The site on this bacterial nucleotidyltransferase family protein poses a mixed chemical problem. It combines an exposed strand and greasy side chains, which a partner can shield from water, with charged groups that are costly to bury unless they are paired. A 64-residue minibinder has to accommodate both. Every structure and binding effect described here, however plausible, is a prediction and has not been measured.

Target sequence: MPTIADVYRALNAMVAEEVVEKYAVCGGTAALFYADTLRTYDIDIFVLLEQKGFLIDIGPVYRWAESRGYEVHREHLLIHSVPVQVLDAGAGLELEAVQDANQLDYDGVPVPVVRPEYLALLYAKAGGRQRIARAVDLVETVDFDKKLTNDLVEKYQLHAAWQKIELAREVE

Starting binder sequence: MKEFTKEEVLEIAKKLAKEGKPVLLKLRIKGDKNPYIVFVSKPVLLIKPKDADEFTDLSDKLKQ

Folding the sequences together gives this model.
């Protein structure tokens, strides 16, 4: 019977077969690696994809999935019956998050996972009450690299986003 | 980032759908500051603001 570890083995094989250069787990699944937080039903990954202007080519990932016999359901791949959504890393914060991902372990399988500092800033940048709460939970649960956090805030002009997190922590 | 009207986005999506390649579009729609993500993989057409959690299904628009 396939397990979540088998999904990560498949994704790692995708990289080893050079279908894509890199991926990293992001979103709610990434947060679960660091904190006991809200459950999610699917796995979101950032992927380095070929881009020409506003066009982003997801074809190689979809062809790989089909060649493995995985079903495709709209914007999700069903890898061992687990919905996996491919998100474009693009440029800027998301791209750096993939490139600087932690290599974590899931049942003996190495998994690249977006670091908590990036997750919190991505949540705060996207905004909304729930995302801010998730960012606060990360900041309060995980020992953040203060230098990295400050560098990212400066580099990507995320002062307003970071302030949302700090204000939410003060109200507590 | 290049800005489009909603009508222009639909026309781009229809053309790409006919070409048969699954693609994502990352673009701005005039009147909105938040970029949009458009997923095109015939017969599916989905759109969302970049920061939204869920896509809106516009697949019926591919029928004309």
């Amino acid at each position: 019977m396939p397990t979540i570890a088998d999904v990560y083995r498949a994704l790692n094989a995708m990289v080893a077969e050079e279908v894509v250069e890199k991926y990293a787990v992001c979103g709610g699944t990434a947060a679960l690696f660091y904190a006991d937080t809200l459950r999610t039903y699917d796995i979101d990954i950032f992927v380095l994809l070929e881009q020409k202007g506003f066009l982003i080519d997801i074809g190689p990932v979809y062809r790989w999935a089909e060649s493995r016999g995985y079903e495709v359901h709209r914007e999700h791949l069903l890898i061992h019956s687990v919905p996996v959504q491919v998100l474009d890393a693009g440029a800027g914060l998301e791209l750096e998050a993939v490139q600087d991902a932690n290599q974590l372990d899931y049942d003996g399988v190495p998994v690249p996972v977006v670091r908590p500092e990036y997750l919190a800033l991505l949540y705060a940048k996207a905004g909304g009450r729930q995302r801010i709460a998730r960012a606060v939970d990360l900041v309060e649960t995980v020992d953040f690299d203060k230098k990295l956090t400050n560098d990212l805030v400066e580099k990507y002009q995320l002062h307003a986003a970071w302030q949302k997190i700090e204000l939410a922590r003060e109200v507590e | 980032m290049k800005e489009f009207t909603k009508e222009e986005v639909l026309e781009i999506a229809k053309k790409l759908a006919k070409e048969g390649k699954p693609v994502l579009l990352k673009l701005r729609i005039k009147g909105d500051k938040n970029p949009y993500i458009v997923f095109v993989s015939k017969p599916v057409l989905l759109i969302k603001p970049k920061d939204a959690d869920e896509f809106t299904d516009l697949s019926d628009k591919l029928k004309q």

The binder's first strand pairs with the target's backbone at F54 and I56. Its second and third strands lie against the target's R74 and E75 region, and a later loop reaches the target's A126 and R131. Each variant is compared with the parent sequence, meaning the best design so far, and all changes are in the binder.

## Position 44

V44, in the binder's third strand, rests against the target's R74. What does V44->Q do?

The change is predicted to be deleterious. Glutamine still touches R74 but gains no hydrogen bond, and it probably supports the strand less well than branched valine. The parent sequence stays.

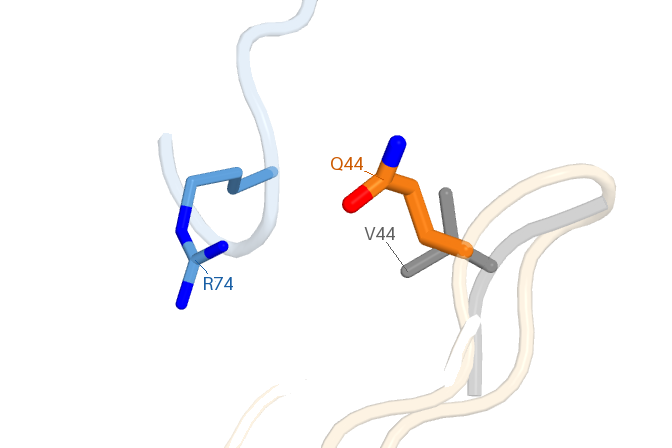
V44->Q beside the target's R74, with the old side chain gray, the new one orange and target residues blue. Dashes in these pictures mark polar contacts in a single prediction; a bond that most other predictions lack is treated as absent in the text.

## Position 53

The binder's loop residue D53 forms a salt bridge with the target's R131. How does D53->Y fare?

It is predicted to be neutral and is not kept. Tyrosine lies against the target's A126 and R131, while the binder's D51 trades its hydrogen bond to R131 for a salt bridge with the target's K125. The new contacts may offset the lost ones.

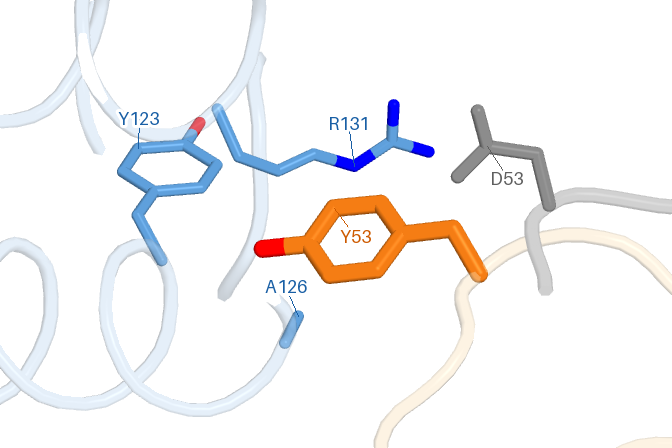
D53->Y with the target's Y123, A126 and R131.

## Position 39

F39, in the binder's second strand, touches the target's I58, Y62, R74 and E75. What follows from F39->E?

Affinity is expected to fall sharply, and the variant cannot be placed reliably on the target. Glutamate could in principle pair with R74, but losing the ring and putting an acid near I58 and E75 probably costs much more.

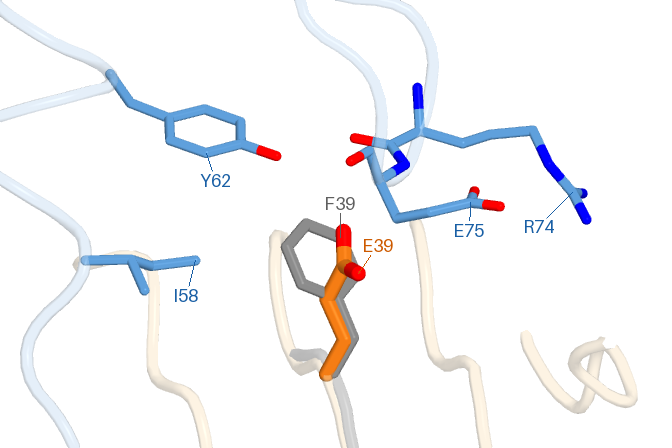
F39->E laid onto the parent's pose, with the target's I58, Y62, R74 and E75.

## Position 39 again

How does F39->W, which offers the same target residues a larger ring, compare with the parent sequence?

This change is predicted to be deleterious. Tryptophan keeps those contacts and hydrogen-bonds to the target's Y62, and the binder's K26 gains a salt bridge with the target's D88. The contacts do not explain the loss, though the bulkier ring may fit less comfortably. F39 stays.

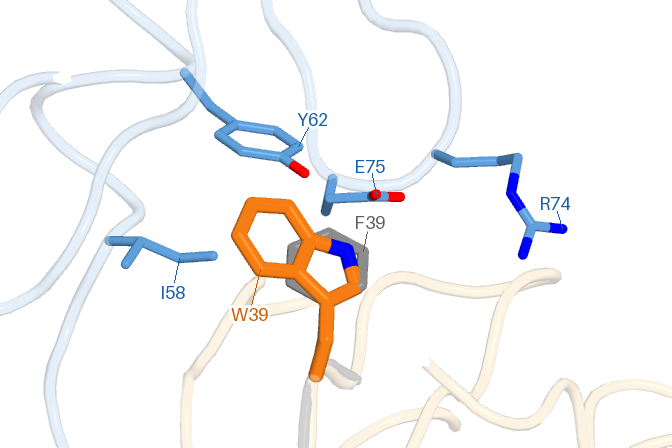
F39->W among the target's I58, Y62, R74 and E75.

## Positions 46 and 53

The binder's L46, in the third strand, lies against the target's R74 and E75, and its D53 pairs with R131. What is the effect of L46->E/D53->W?

The pair is expected to reduce affinity greatly, leaving no dependable model of the complex. Since position 53 tolerates tyrosine, suspicion falls on the new acid near E75, but neither change is tested alone.

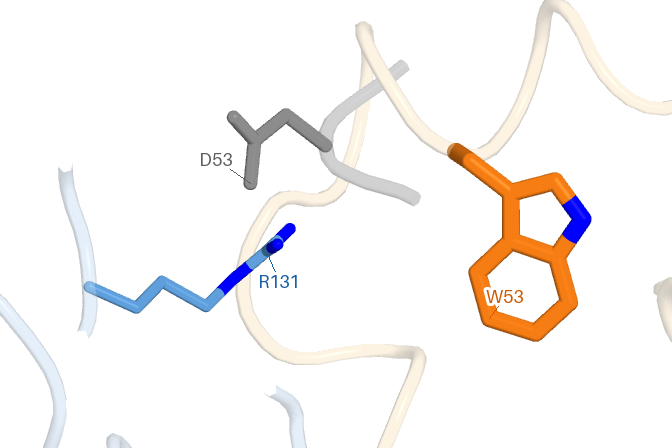
D53->W, one of the paired changes, near the target's R131.

## Position 24

L24, in the binder's first strand, makes a backbone hydrogen bond with the target's I56 and nestles against I56 and I58. What happens with L24->E?

The prediction is a deleterious effect. Glutamate preserves the backbone bond and touches both isoleucines, but a carboxylate is probably a poor cover for such a nonpolar surface. Leucine remains.

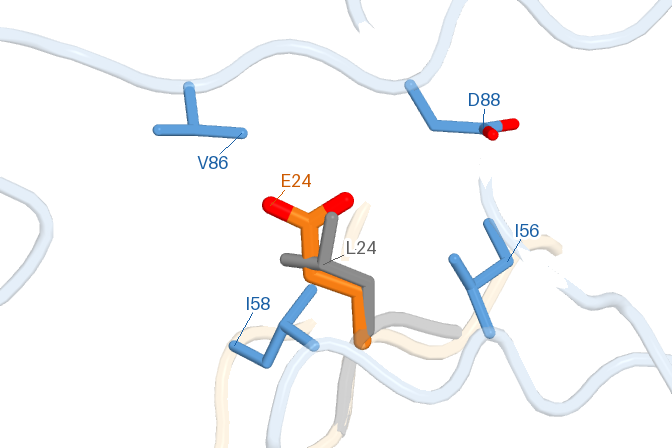
L24->E with the target's I56, I58, V86 and D88.

## Positions 24 and 57

While the binder's L24 covers the target's I56 and I58, its loop residue D57 forms a salt bridge with the target's R74. How does L24->G/D57->N perform?

It is predicted to be strongly deleterious, and the binding arrangement becomes uncertain. Glycine removes a greasy side chain and may loosen the strand, while asparagine removes the charge facing R74. Either or both could be responsible.

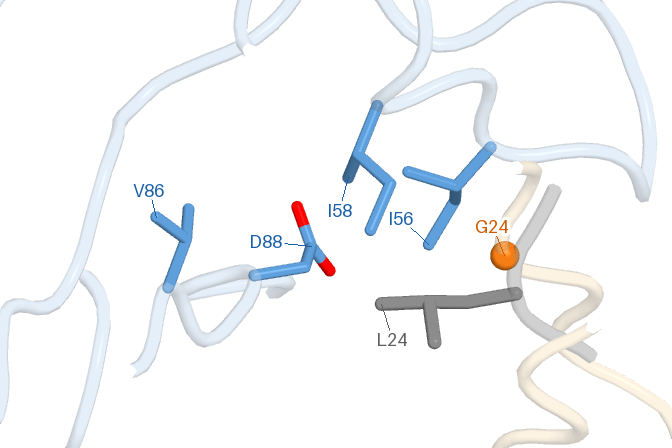
L24->G, one of the paired changes, with the target's I56, I58, V86 and D88.

## Positions 12 and 55

I12, in the binder's helix, touches the target's F54, and the binder's loop residue F55 leans on the target's E75. What comes of I12->L/F55->I, which keeps both positions hydrophobic?

A large reduction in affinity is expected, with no reliable placement of the binder. Shape seems to matter as well as greasiness, although the loss cannot be assigned to either change.

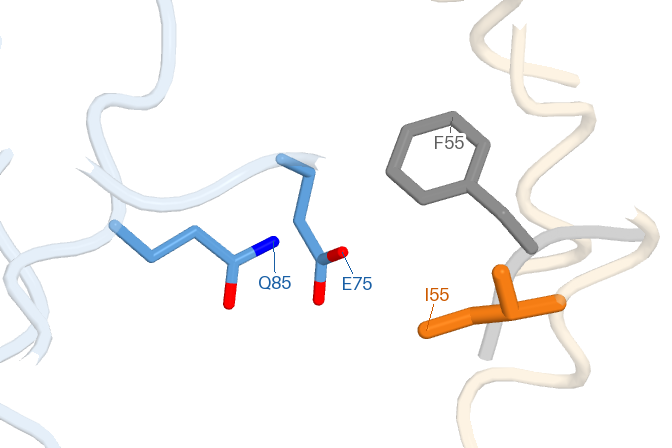
F55->I, one of the paired changes, near the target's E75 and Q85.

## Position 33

K33 sits in a binder loop and has no lasting contact with the target. Does K33->P make a difference?

It is predicted to be beneficial, and this variant becomes the parent sequence. Proline also stays clear of the target, but the binder's K26 gains a salt bridge with the target's D88. Proline may stiffen the loop and help position the adjoining strand. The bridge alone is no guarantee, since it also appears with F39->W.

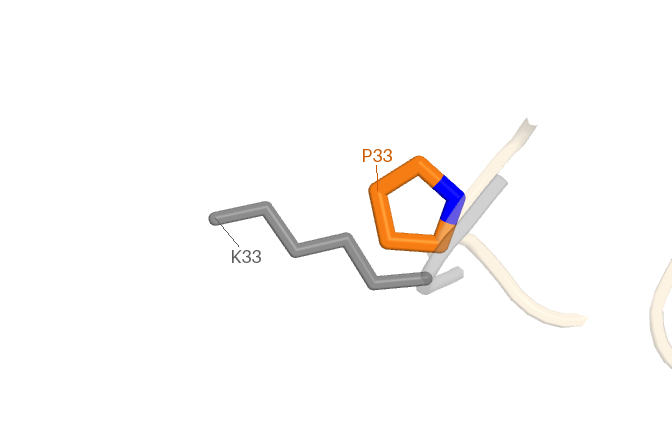
K33->P, with no target residue close enough to be drawn.

## Position 26

K26, in the binder's first strand, makes a backbone hydrogen bond with the target's F54, touches I56 and now pairs with D88. What does K26->M bring?

This variant is expected to reduce affinity severely, and its position on the target is unresolved. Methionine resembles lysine's greasy stem but lacks the charged tip, which suggests that pairing with D88 matters.

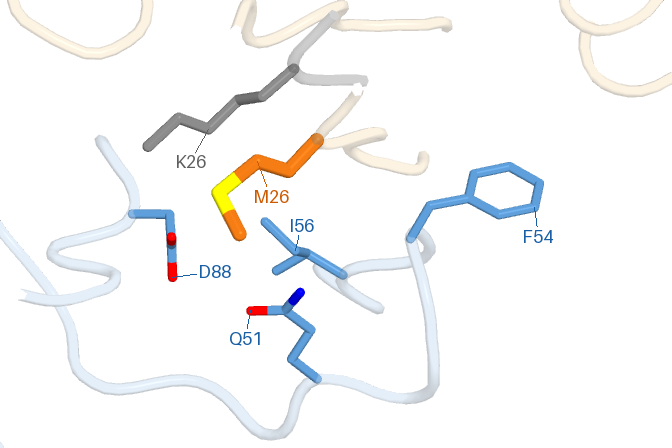
K26->M with the target's Q51, F54, I56 and D88.

## Position 57

The binder's D57 pairs with the target's R74. How does the single change D57->Q turn out?

It is predicted to be highly deleterious, and no trustworthy complex emerges. Glutamine is longer and uncharged, so it cannot reproduce the salt bridge. Both variants that put an amide here fare badly, consistent with a need for the acid.

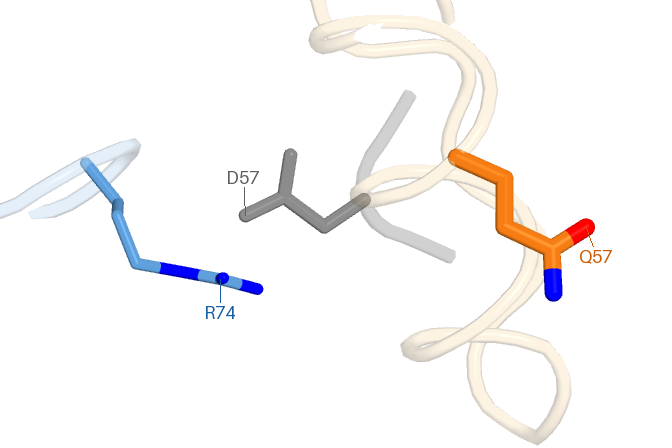
D57->Q laid onto the parent's pose, beside the target's R74.

## Position 55

The binder's F55 rests against the target's E75. What does adding a hydroxyl through F55->Y do?

The change is expected to enhance affinity and joins K33->P in the parent sequence. Tyrosine keeps the E75 contact. Elsewhere, the binder's P22 gains a backbone hydrogen bond with the target's I58, and its K26 settles against D88. The hydroxyl may suit the polar surroundings, though it shows no hydrogen bond of its own to the target.

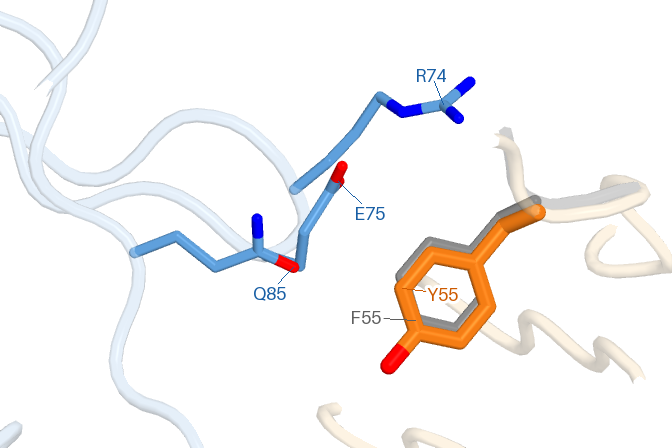
F55->Y with the target's R74, E75 and Q85.

## Position 42

The binder's loop residue K42 makes no consistent contact with the target. What is the result of reversing its charge with K42->E?

The predicted effect is neutral, so the parent sequence stands. Glutamate likewise stays off the target, which probably explains the tolerance. The backbone bond between the binder's P22 and the target's I58 disappears without evident cost.

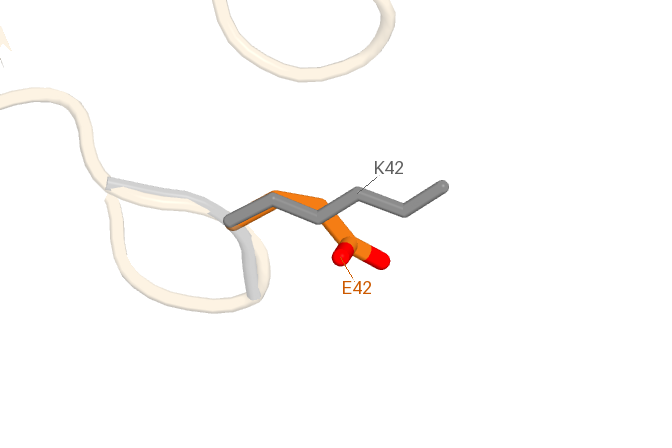
K42->E, with no target residue near enough to be shown.

## Position 21

K21, in the loop before the binder's first strand, also lacks a regular target partner. How does K21->R compare?

It too is predicted to be neutral and is not carried forward. Arginine only grazes the target's L55 and D57, apparently too lightly to matter.

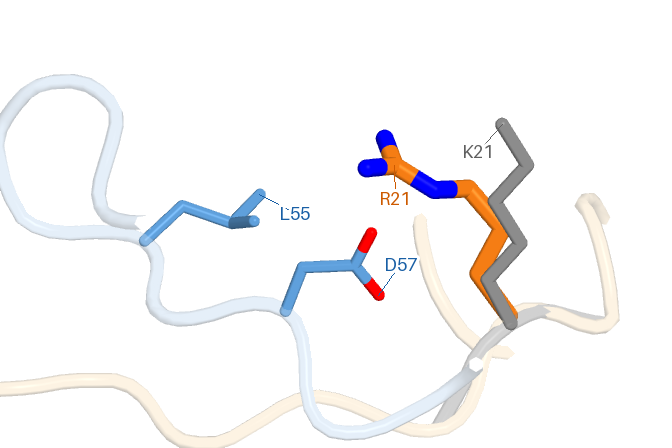
K21->R near the target's L55 and D57.

## Position 55 again

The binder's Y55 now lies against the target's E75. What follows from Y55->E?

Affinity is expected to drop steeply, and the model no longer settles on a credible complex. The change removes the ring and puts an acid beside another acid, so lost packing and repulsion probably both contribute.

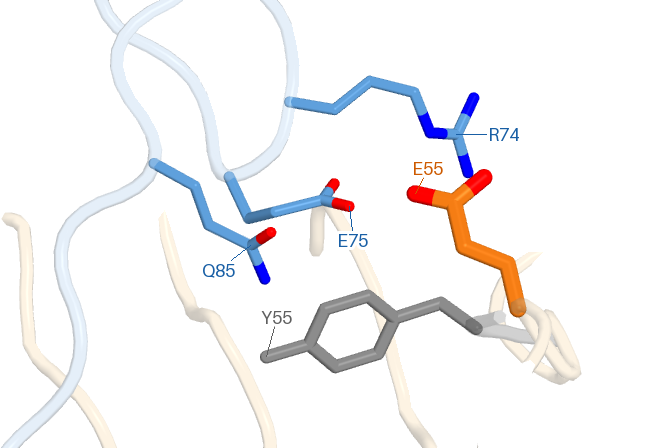
Y55->E with the target's R74, E75 and Q85.

## Position 25

L25, in the binder's first strand, fits against the target's F54 and L55. What is the effect of L25->Y?

The change is predicted to be strongly deleterious. Tyrosine touches both residues, but the binder's K2 loses contact with the target's F54, and its P22 loses the backbone bond to I58. That bond also vanishes in the neutral K42->E, so crowding by the ring is a likelier cause.

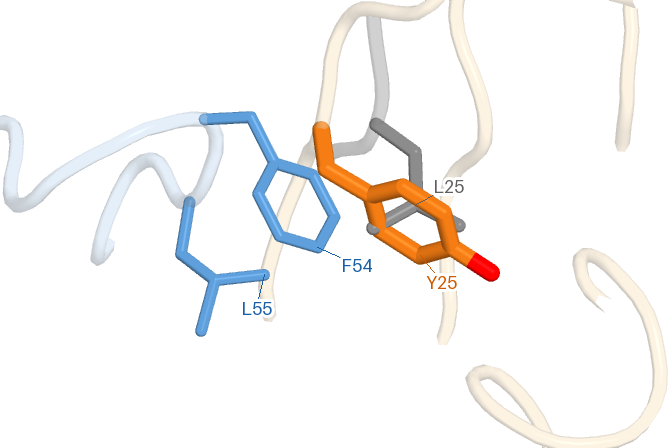
L25->Y against the target's F54 and L55.

## Positions 2 and 22

Near the binder's N-terminus, K2 touches the target's F54. The binder's P22, just before the first strand, makes backbone hydrogen bonds with the target's I58 and G59 and contacts both, along with Y62. How does K2->E/P22->I fare?

The pair is predicted to be beneficial and is kept. Both new residues retain the old contacts, and the binder's V23 gains one with the target's I56. Isoleucine may extend the strand more readily than proline, but the two changes cannot be credited separately.

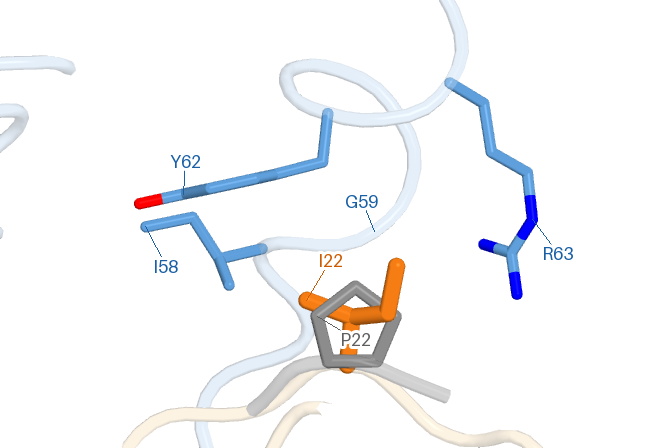
P22->I, one of the paired changes, with the target's I58, G59, Y62 and R63.

## The resulting design

The best design carries K2->E/P22->I/K33->P/F55->Y. It is expected to enhance affinity greatly over the starting binder, and its interface is modelled with confidence.

Final binder sequence: MEEFTKEEVLEIAKKLAKEGKIVLLKLRIKGDPNPYIVFVSKPVLLIKPKDADEYTDLSDKLKQ

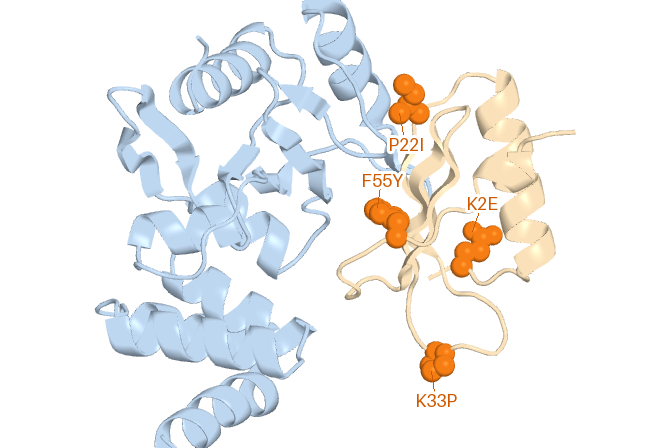
The final complex, with the target pale blue, the binder pale orange and side chains that differ from the start as orange spheres.

## What this target wants

The predictions favor a binder whose residues 22 to 26 pair backbones with the target's F54 to G59 segment. Leucines at binder positions 24 and 25 cover the target's isoleucines and its F54 and L55, respectively, with the binder's F4, I12 and L16 adding nonpolar contacts nearby. Around the target's Y62, R74 and E75, the preferred binder residues are phenylalanine at 39, valine at 44 and tyrosine at 55, with leucine retained at 46.

Charge is favored where it has a partner: the binder's K26 with the target's D88, and the binder's D57 with the target's R74. Binder positions 21, 42 and 53 look more permissive, and proline at 33 seems to help from outside the interface.

The predictions argue against acids at binder positions 24, 39 and 55, larger rings at 25 and 39, glutamine at 44, and removing the charge at 26 or 57.